Reading a Nanobody Interface on an SLT Domain, Mutation by Mutation

The surface in question is a patch where strands and a loop run beside helices, mostly small or greasy, with a few charged and polar groups. It belongs to the transglycosylase SLT domain-containing protein from Pseudomonas, of which the sequence below may be one domain. SLT-type transglycosylases cut the glycan strands of the bacterial cell wall. The binder is a nanobody, which reaches its target mainly through three loops, CDR1, CDR2 and CDR3.

Target sequence: MATSVTWAGLALLCFALKSHSAELPPPAYQLAAHAANIPSEVLYSVALQESGTRLRGQLVPWPWTLNVAGASYRFATRADACTALIIALAQAGPKRVDVGLGQVNMGWNGQRFKSSNPCDALNPYKNLDVAAQMLAELRAWR
Starting nanobody: QVQLVESGGGLVQAEGSLRLSCLVSGDFFIFITTGWYRQAPGKQREFVARIGFNGRTNYADSVRGRFTISKDNSKKTLYLQMGSLQPEDTAVYYCRLLNVDDYWGQGTQVTVSS

Predicted structure:
């Protein structure tokens, strides 16, 4: 399943990122992680792994990020990412499109947004809520 | 993998024109923000122009009004149309991807004789 492959790399990057941060993750990560009963540092590390980009020499999660058929694209604005998402869904199909901070796959998990507008998956708060819930469910796989 | 191949450089007289091309490999070229940079002998690499996903352009002040960046999504090609060329435009010109991993081309030499 695409979800198991996506989550397999999380542990390795958590160790690499721990040395950089003495600060708590931004509040949006704390809210989503709390609601899903997972550590906010884990959610932030996932976002860094999935959507991280260098900004002024620092790796930060980037919300306007798409993966289309295995290639990653970062957009300057939400509007540009939304336009690109609509094109990507039509041309590559939803199972080959991952969206936003948590890189949520639209084919396997897009229904979690409960919206007829696919661009709602780009909303940072909605995307993090879905990503956190998916991570919490992975713990339940035992 | 993404590959970048620049072409179109050469020797041109002052006030002349030249068009550089950058062929970009890979699917979904339409999503890629690309740009041109240049490096004159003994100087640091400097920004020239970029064009975004939706066609928005940005130019360095030194080239604004003389250079035009464009792209052709069907040919997966980035262009830089350079007009009113001056000797100070002499440099190696590099194509660069900006919204994916940091990829640079090998560069193409532009020499403007006085």
């Amino acid at each position: 399943m695409a979800t198991s492959v996506t989550w397999a790399g999380l542990a390795l990057l958590c160790f690499a990122l721990k040395s950089h941060s003495a600060e708590l993750p931004p509040p949006a990560y704390q809210l989503a992680a709390h609601a899903a009963n997972i550590p906010s540092e884990v959610l932030y590390s996932v976002a860094l792994q999935e959507s991280g980009t260098r900004l002024r020499g620092q790796l930060v999660p980037w919300p306007w990020t798409l993966n289309v058929a295995g290639a990653s694209y970062r957009f300057a604005t939400r509007a540009d990412a939304c336009t690109a998402l609509i094109i990507a869904l039509a041309q590559a199909g939803p199972k080959r499109v991952d969206v936003g901070l948590g890189q949520v796959n639209m084919g396997w998990n897009g229904q979690r947004f409960k919206s007829s507008n696919p661009c709602d998956a780009l909303n940072p708060y909605k995307n993090l809520d879905v990503a956190a819930q998916m991570l919490a469910e992975l713990r339940a796989w035992r | 993998q993404v590959q970048l191949v620049e072409s179109g450089g050469g020797l041109v007289q002052a006030e002349g024109s030249l068009r550089l091309s950058c062929l970009v490999s890979g699917d979904f070229f339409i999503f890629i923000t690309t740009g041109w940079y240049r490096q004159a002998p003994g100087k640091q690499r400097e920004f020239v122009a970029r064009i975004g996903f939706n066609g928005r352009t940005n130019y360095a002040d030194s080239v604004r009004g003389r250079f035009t960046i464009s792209k052709d999504n069907s040919k997966k090609t980035l262009y830089l149309q350079m007009g009113s060329l001056q000797p100070e435009d002499t440099a190696v010109y590099y194509c660069r991807l900006l919204n994916v991993d940091d990829y640079w081309g090998q560069g193409t030499q532009v020499t403007v004789s006085s």

Residues are numbered sequentially along each chain as shown. On the target, the strand side of the patch includes Val68, Ser72, Tyr73 and Arg74, with Ala69 and Phe75 in loops. The helical side includes Asp80, Thr83, Ala84, Ile87, Ala88, Gln91 and Ala92. Arg74 is positively charged and Asp80 negatively charged; much of the rest is nonpolar.

Everything here is computed, structures and outcomes alike: a model's score for the predicted interface, not a laboratory measurement, decides how each mutant fares. For the starting nanobody, the model gives no placement on the target that can be trusted.

Mutant 1. F53Q/D101S changes CDR2 and CDR3 together, and predicted binding is reduced. Gln53 replaces a large aromatic ring with a flexible polar chain, and Ser101 removes a negative charge. Neither the old nor the new residues have a reliable placement, so the contacts cannot explain the result or divide the blame. The starting design remains the best design so far.

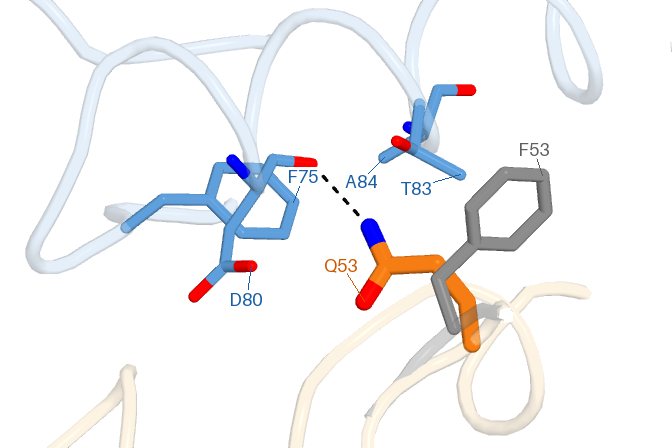
Close-up of F53Q, with the old binder laid onto the new pose, the old side chain in gray, the new one in orange and the target's Phe75, Asp80, Thr83 and Ala84 in blue. Each close-up shows one of several predicted models, with close polar atoms joined by dashes; the text counts only contacts that most of the models share.

Mutant 2. F31D/F53S acts on CDR1 and CDR2, and it underperforms the starting design in silico. Two aromatic rings go, one replaced by a negative charge and the other by a small hydroxyl group. A loss of greasy surface may be the reason, but this is an inference from chemistry alone, since no contacts are reliably modelled before or after. Both phenylalanines stay.

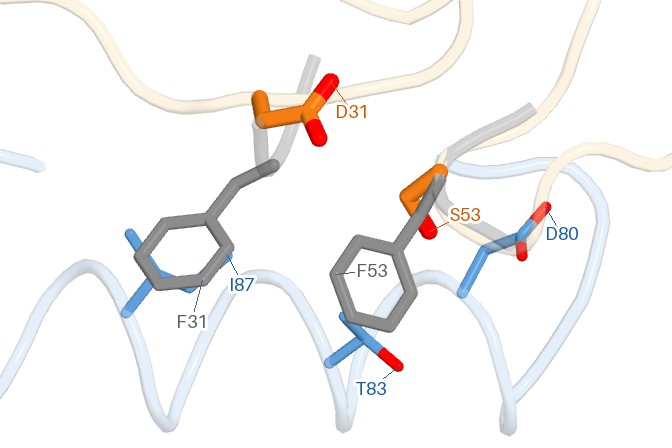
Close-up of F31D/F53S, with the old binder laid onto the new pose and the target's Asp80, Thr83 and Ile87 drawn.

Mutant 3. N99Q lengthens a CDR3 side chain by one carbon while keeping its amide, and the mutant is less likely to bind, by the model. The extra length may not suit this position, though without a dependable pose for either residue that is only a guess. Asn99 is kept.

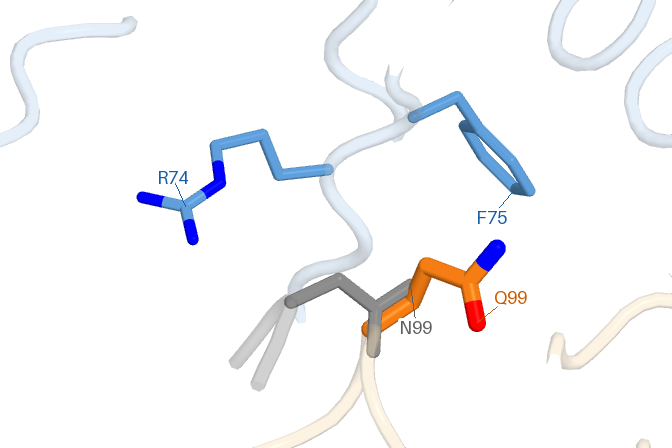
Close-up of N99Q, with the target's Arg74 and Phe75 drawn.

Mutant 4. D101S is now made alone, and the modelled interface deteriorates. The mutation swaps a negatively charged CDR3 side chain for a small neutral one, so the lost charge may matter. The model shows no trustworthy contact that would confirm it. Asp101 stays, and the best design so far is still the starting one.

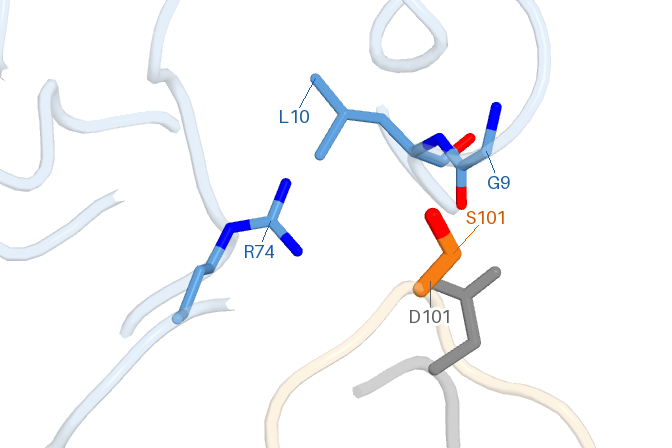
Close-up of D101S, with the target's Gly9, Leu10 and Arg74 drawn.

Mutant 5. F31L exchanges an aromatic ring in CDR1 for a smaller, branched greasy side chain, and predicted binding is improved. Phe31 had no reliable placement; Leu31 is modelled against the target's Val68, Tyr73, Ala84 and Ile87, bridging the strand and helix sides of the patch. A compact nonpolar side chain plausibly fits better among these neighbors than a ring does. This mutant becomes the best design so far, and Leu31 is carried forward.

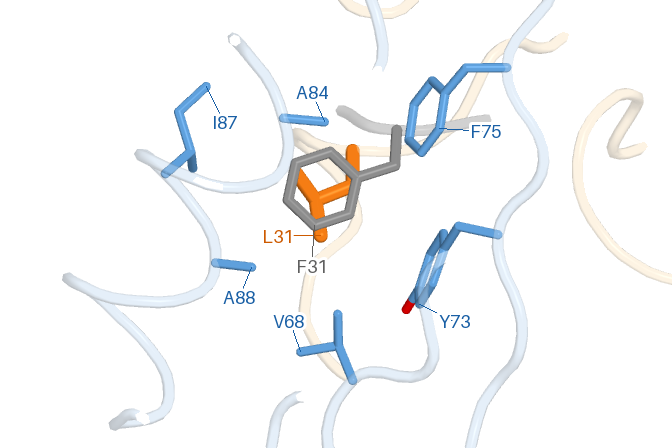
Close-up of F31L, with the target's Val68, Tyr73, Phe75, Ala84, Ile87 and Ala88 drawn.

Mutant 6. L31V keeps the position nonpolar, and the predicted interface is much worse. Leu31 sits against Val68, Tyr73, Ala84 and Ile87 of the target, whereas Val31 comes without a pose the model can stand behind. Valine is smaller and branches closer to the backbone, so it may fill the space poorly. Leu31 is retained.

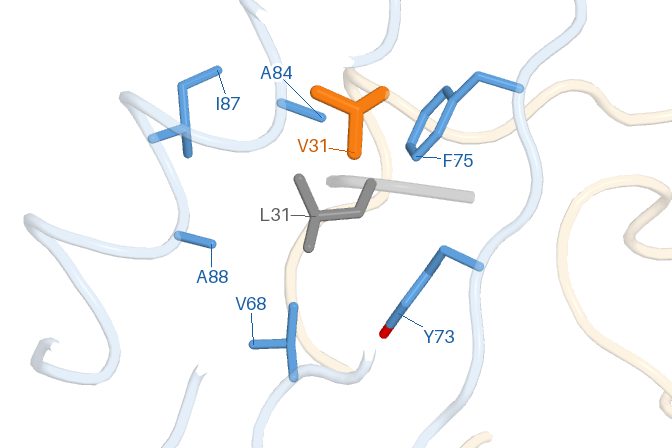
Close-up of L31V, with the target's Val68, Tyr73, Phe75, Ala84, Ile87 and Ala88 drawn.

Mutant 7. L31W goes the other way in size, and the mutant is expected to be a far weaker binder. The leucine's contacts with Val68, Tyr73, Ala84 and Ile87 give way to an uncertain placement. Tryptophan is greasy enough, so its bulk is the likelier problem. The best design so far keeps Leu31.

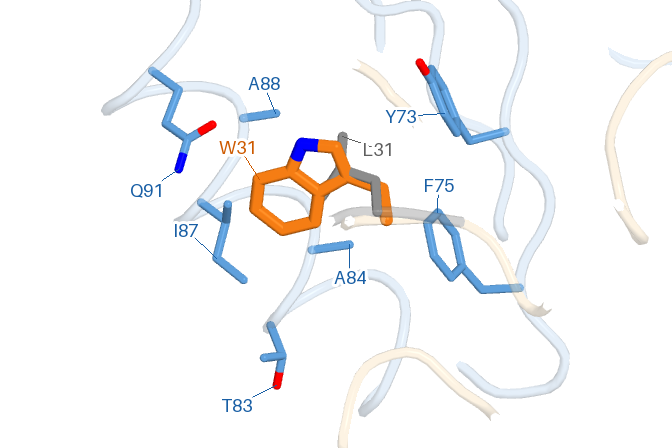
Close-up of L31W, with the variant laid onto the earlier design's pose and the target's Tyr73, Phe75, Thr83, Ala84, Ile87, Ala88 and Gln91 drawn.

Mutant 8. L31I changes only where the side chain branches, and it falls far short of the best design so far in silico. Isoleucine has the same number of carbons as leucine and is just as nonpolar, yet the confident packing on Val68, Tyr73, Ala84 and Ile87 is gone. Shape, beyond size or greasiness, seems to count here. Leu31 stays.

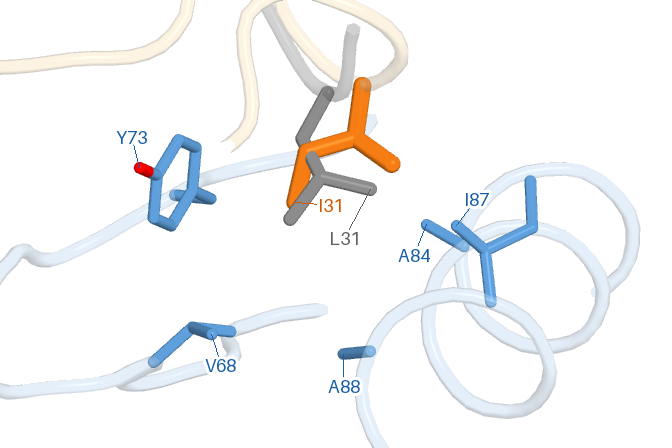
Close-up of L31I, with the target's Val68, Tyr73, Ala84, Ile87 and Ala88 drawn.

Mutant 9. F28L moves to another CDR1 position, and predicted binding is reduced. Phe28 lies against the target's Val68, Ala69, Gln91 and Ala92. Leu28 still reaches Val68 and gains Tyr73, but it gives up the other three, while the binder's Leu31 loses its contact with Val68. The smaller side chain, lacking a ring, probably covers less of this surface. Phe28 is kept.

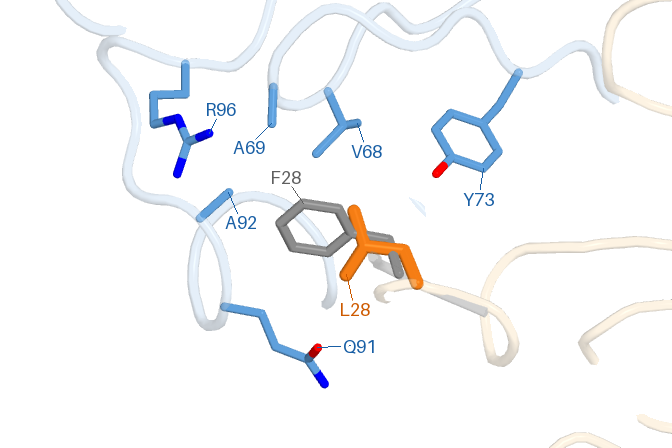
Close-up of F28L, with the target's Val68, Ala69, Tyr73, Gln91, Ala92 and Arg96 drawn.

Mutant 10. D101S returns, this time in the design carrying Leu31, and the mutant is again a weaker binder by prediction. Asp101 now has a modelled salt bridge with the target's Arg74, and Ser101 makes no lasting contact. Serine has no charge to offer the arginine, which probably accounts for the drop. Asp101 stays.

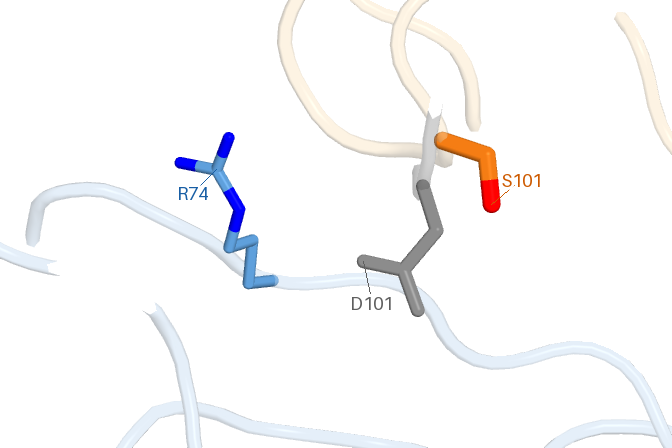
Close-up of D101S in the design with Leu31, with the target's Arg74 drawn.

Mutant 11. L31N puts a polar amide in the middle of CDR1's greasy contact, and the modelled interface deteriorates badly. Leucine's packing on Val68, Tyr73, Ala84 and Ile87 is replaced by a pose too uncertain to read. An amide gains little beside such nonpolar neighbors, a likely reason for the fall. The best design so far still has Leu31.

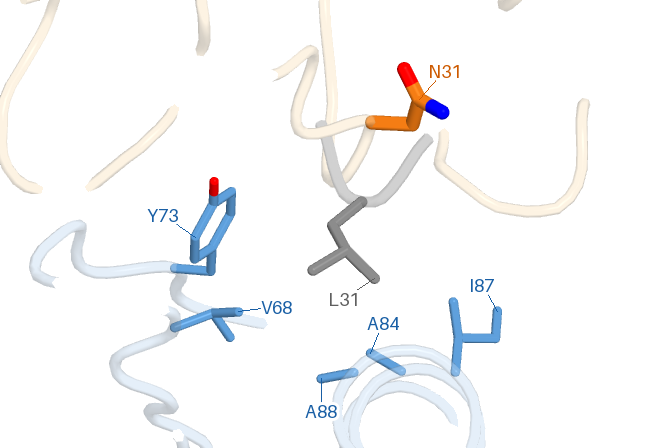
Close-up of L31N, with the variant laid onto the earlier design's pose and the target's Val68, Tyr73, Ala84, Ile87 and Ala88 drawn.

Mutant 12. I32L trades one branched nonpolar side chain for another, and predicted binding is essentially unchanged. Ile32 packs on the target's Tyr73, and so does Leu32. Two greasy side chains of equal size appear interchangeable at this spot. With no gain, the mutation is not adopted, and Ile32 remains.

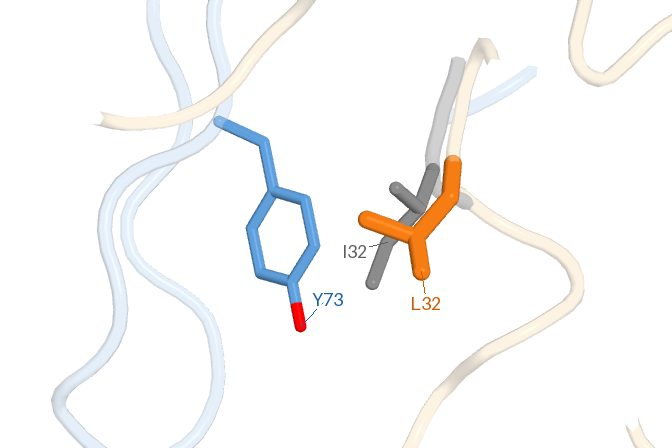
Close-up of I32L, with the target's Tyr73 drawn.

Mutant 13. F28R/F53K places positive charges in CDR1 and CDR2, and the mutant is much less likely to bind, by the model. Phe28 had packed on Val68, Ala69, Gln91 and Ala92 of the target, and Phe53 on Phe75, Asp80, Thr83 and Ala84. Neither replacement has a dependable pose. Trading two rings for charged chains probably sacrifices nonpolar contact, but the pair cannot show which change costs more. Both phenylalanines stay.

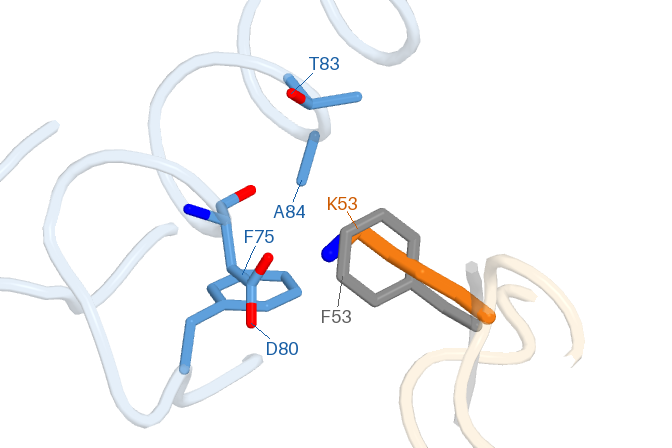
Close-up of F53K, with the variant laid onto the earlier design's pose and the target's Phe75, Asp80, Thr83 and Ala84 drawn.

Mutant 14. I32L/V100S joins a CDR1 mutation to one in CDR3, and the predicted interface is far better. Leu32 packs on the target's Tyr73, as Ile32 did. Val100 also packed on Tyr73; Ser100 instead uses its side chain to hydrogen-bond to the backbone of Ser72, while the backbone of residue 100 keeps its hydrogen bond to Arg74. The salt bridge between the binder's Asp101 and Arg74 disappears, so the gain comes despite a loss. Since I32L alone changed nothing, the new serine hydrogen bond is a plausible source, but V100S is not tested by itself. Both mutations enter the best design so far.

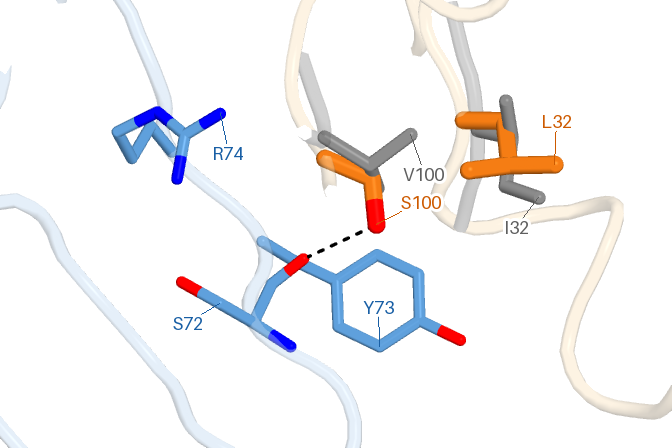
Close-up of I32L/V100S, with the target's Ser72, Tyr73 and Arg74 drawn.

Mutant 15. F28H/S100W alters CDR1 and CDR3 at once, and it is expected to be a far weaker binder. Before the change, Phe28 packs on the target's Val68, Ala69, Gln91 and Ala92, and Ser100 bonds to Ser72 and Arg74. Afterwards neither position is placed with confidence. Histidine is more polar than phenylalanine, and tryptophan is much bulkier than serine; either could be at fault. Phe28 and Ser100 are kept.

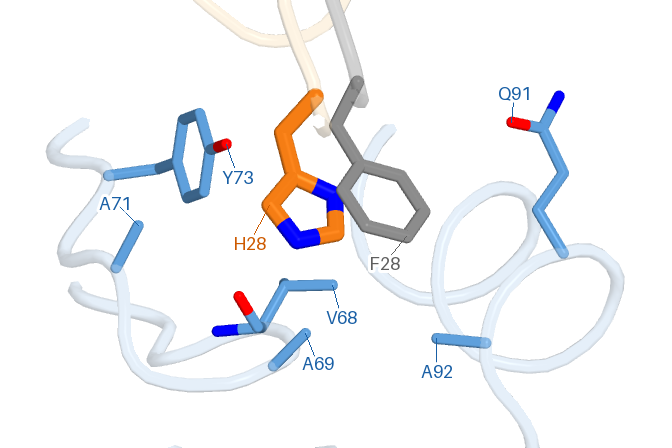
Close-up of F28H, with the variant laid onto the earlier design's pose and the target's Val68, Ala69, Ala71, Tyr73, Gln91 and Ala92 drawn.

Mutant 16. T33N replaces a small hydroxyl-bearing side chain in CDR1 with an amide, and the mutant outperforms the best design so far in silico. Thr33 has no lasting contact with the target, and Asn33 makes only a light one with Arg74. So slight a touch does not really explain the improvement. Asn33 is carried forward all the same.

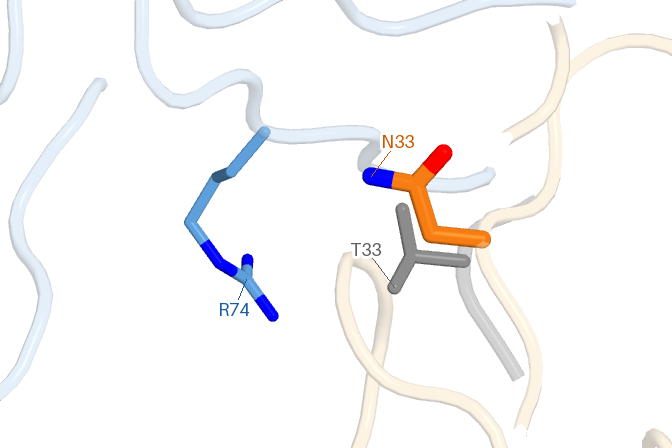
Close-up of T33N, with the target's Arg74 drawn.

Mutant 17. N99I/D101H changes two CDR3 residues, and predicted binding is greatly reduced. Asn99 is closely tied to the target's Arg74: their backbones hydrogen-bond to each other, the asparagine side chain also hydrogen-bonds to the arginine's backbone, and the two residues pack together. Asp101 makes only slight contact with Ser72 and Arg74. Both replacements lack a reliable pose. Isoleucine's side chain cannot hydrogen-bond, which may be part of the cause, but the effect of D101H is not separated. Asn99 and Asp101 stay.

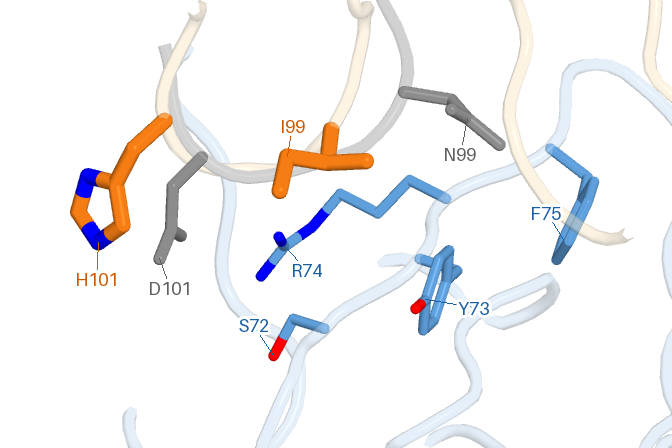
Close-up of N99I/D101H, with the target's Ser72, Tyr73, Arg74 and Phe75 drawn.

Mutant 18. I30V/N99T trims a CDR1 side chain and replaces the CDR3 asparagine, and the modelled interface is far poorer. Ile30 had packed on the target's Ile87, while Asn99 held Arg74 through hydrogen bonds and packing. Neither Val30 nor Thr99 is confidently placed. Both new side chains are smaller, so lost reach is a reasonable guess, with no way to assign shares. Ile30 and Asn99 are kept.

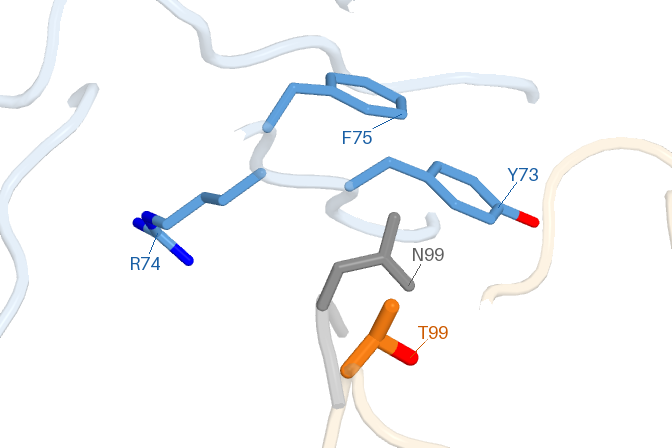
Close-up of N99T, with the target's Tyr73, Arg74 and Phe75 drawn.

The overall best is therefore mutant 16, which differs from the starting nanobody by F31L, I32L, T33N and V100S. It is predicted to be a far stronger binder than the start, with a confidently modelled interface.

Final nanobody: QVQLVESGGGLVQAEGSLRLSCLVSGDFFILLNTGWYRQAPGKQREFVARIGFNGRTNYADSVRGRFTISKDNSKKTLYLQMGSLQPEDTAVYYCRLLNSDDYWGQGTQVTVSS

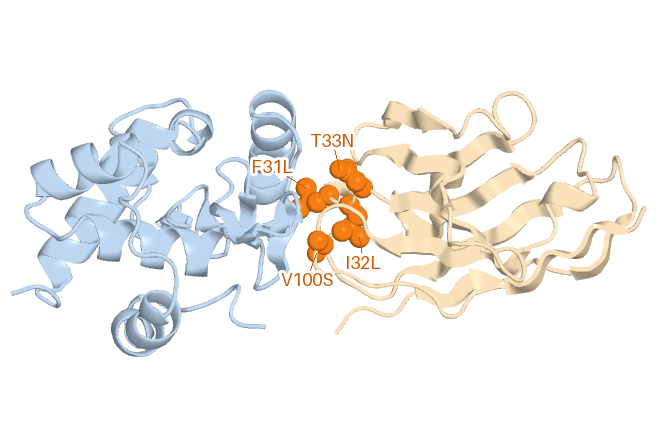
The whole final complex, with the target in pale blue, the binder in pale orange and the side chains that differ from the start as orange spheres.

What does this target want from a binder? The predictions favor a greasy CDR1 and CDR2 surface beside a hydrogen-bonding CDR3. Position 31 gives the clearest lesson: leucine is preferred over phenylalanine, valine, isoleucine, tryptophan and asparagine, each compared on its own. Its place between the target's strands and helices seems to demand a particular nonpolar shape.

Position 28 favors phenylalanine against Val68, Ala69, Gln91 and Ala92. Leucine alone is worse there; arginine and histidine also sit in poor mutants, but always with a second mutation. Phe53, which in the final model packs on Phe75, Asp80, Thr83, Ala84 and Ile87, looks worth keeping, although glutamine, serine and lysine were likewise tried only in pairs. Ile30 packs on Ile87, and its one replacement was also paired. Position 32 accepts either isoleucine or leucine against Tyr73.

In CDR3, the favored side chains are small or polar. Asn99 grips Arg74, and glutamine alone does worse, while isoleucine and threonine fail in company. Ser100 bonds to the backbone of Ser72 and is a probable, though not isolated, source of the largest gain. Asp101 is better kept than changed to serine in the earlier designs, but its salt bridge is absent from the final model, so its present value is uncertain. Asn54 in CDR2 hydrogen-bonds to Asp80 and was never varied. Asn33 helps by prediction, for reasons the contacts leave open.

What to avoid, by these predictions, is polarity or excess bulk at position 31, and loss of the ring at position 28. Charges in place of the CDR1 and CDR2 phenylalanines also look unwise, though those mutations were never tested singly.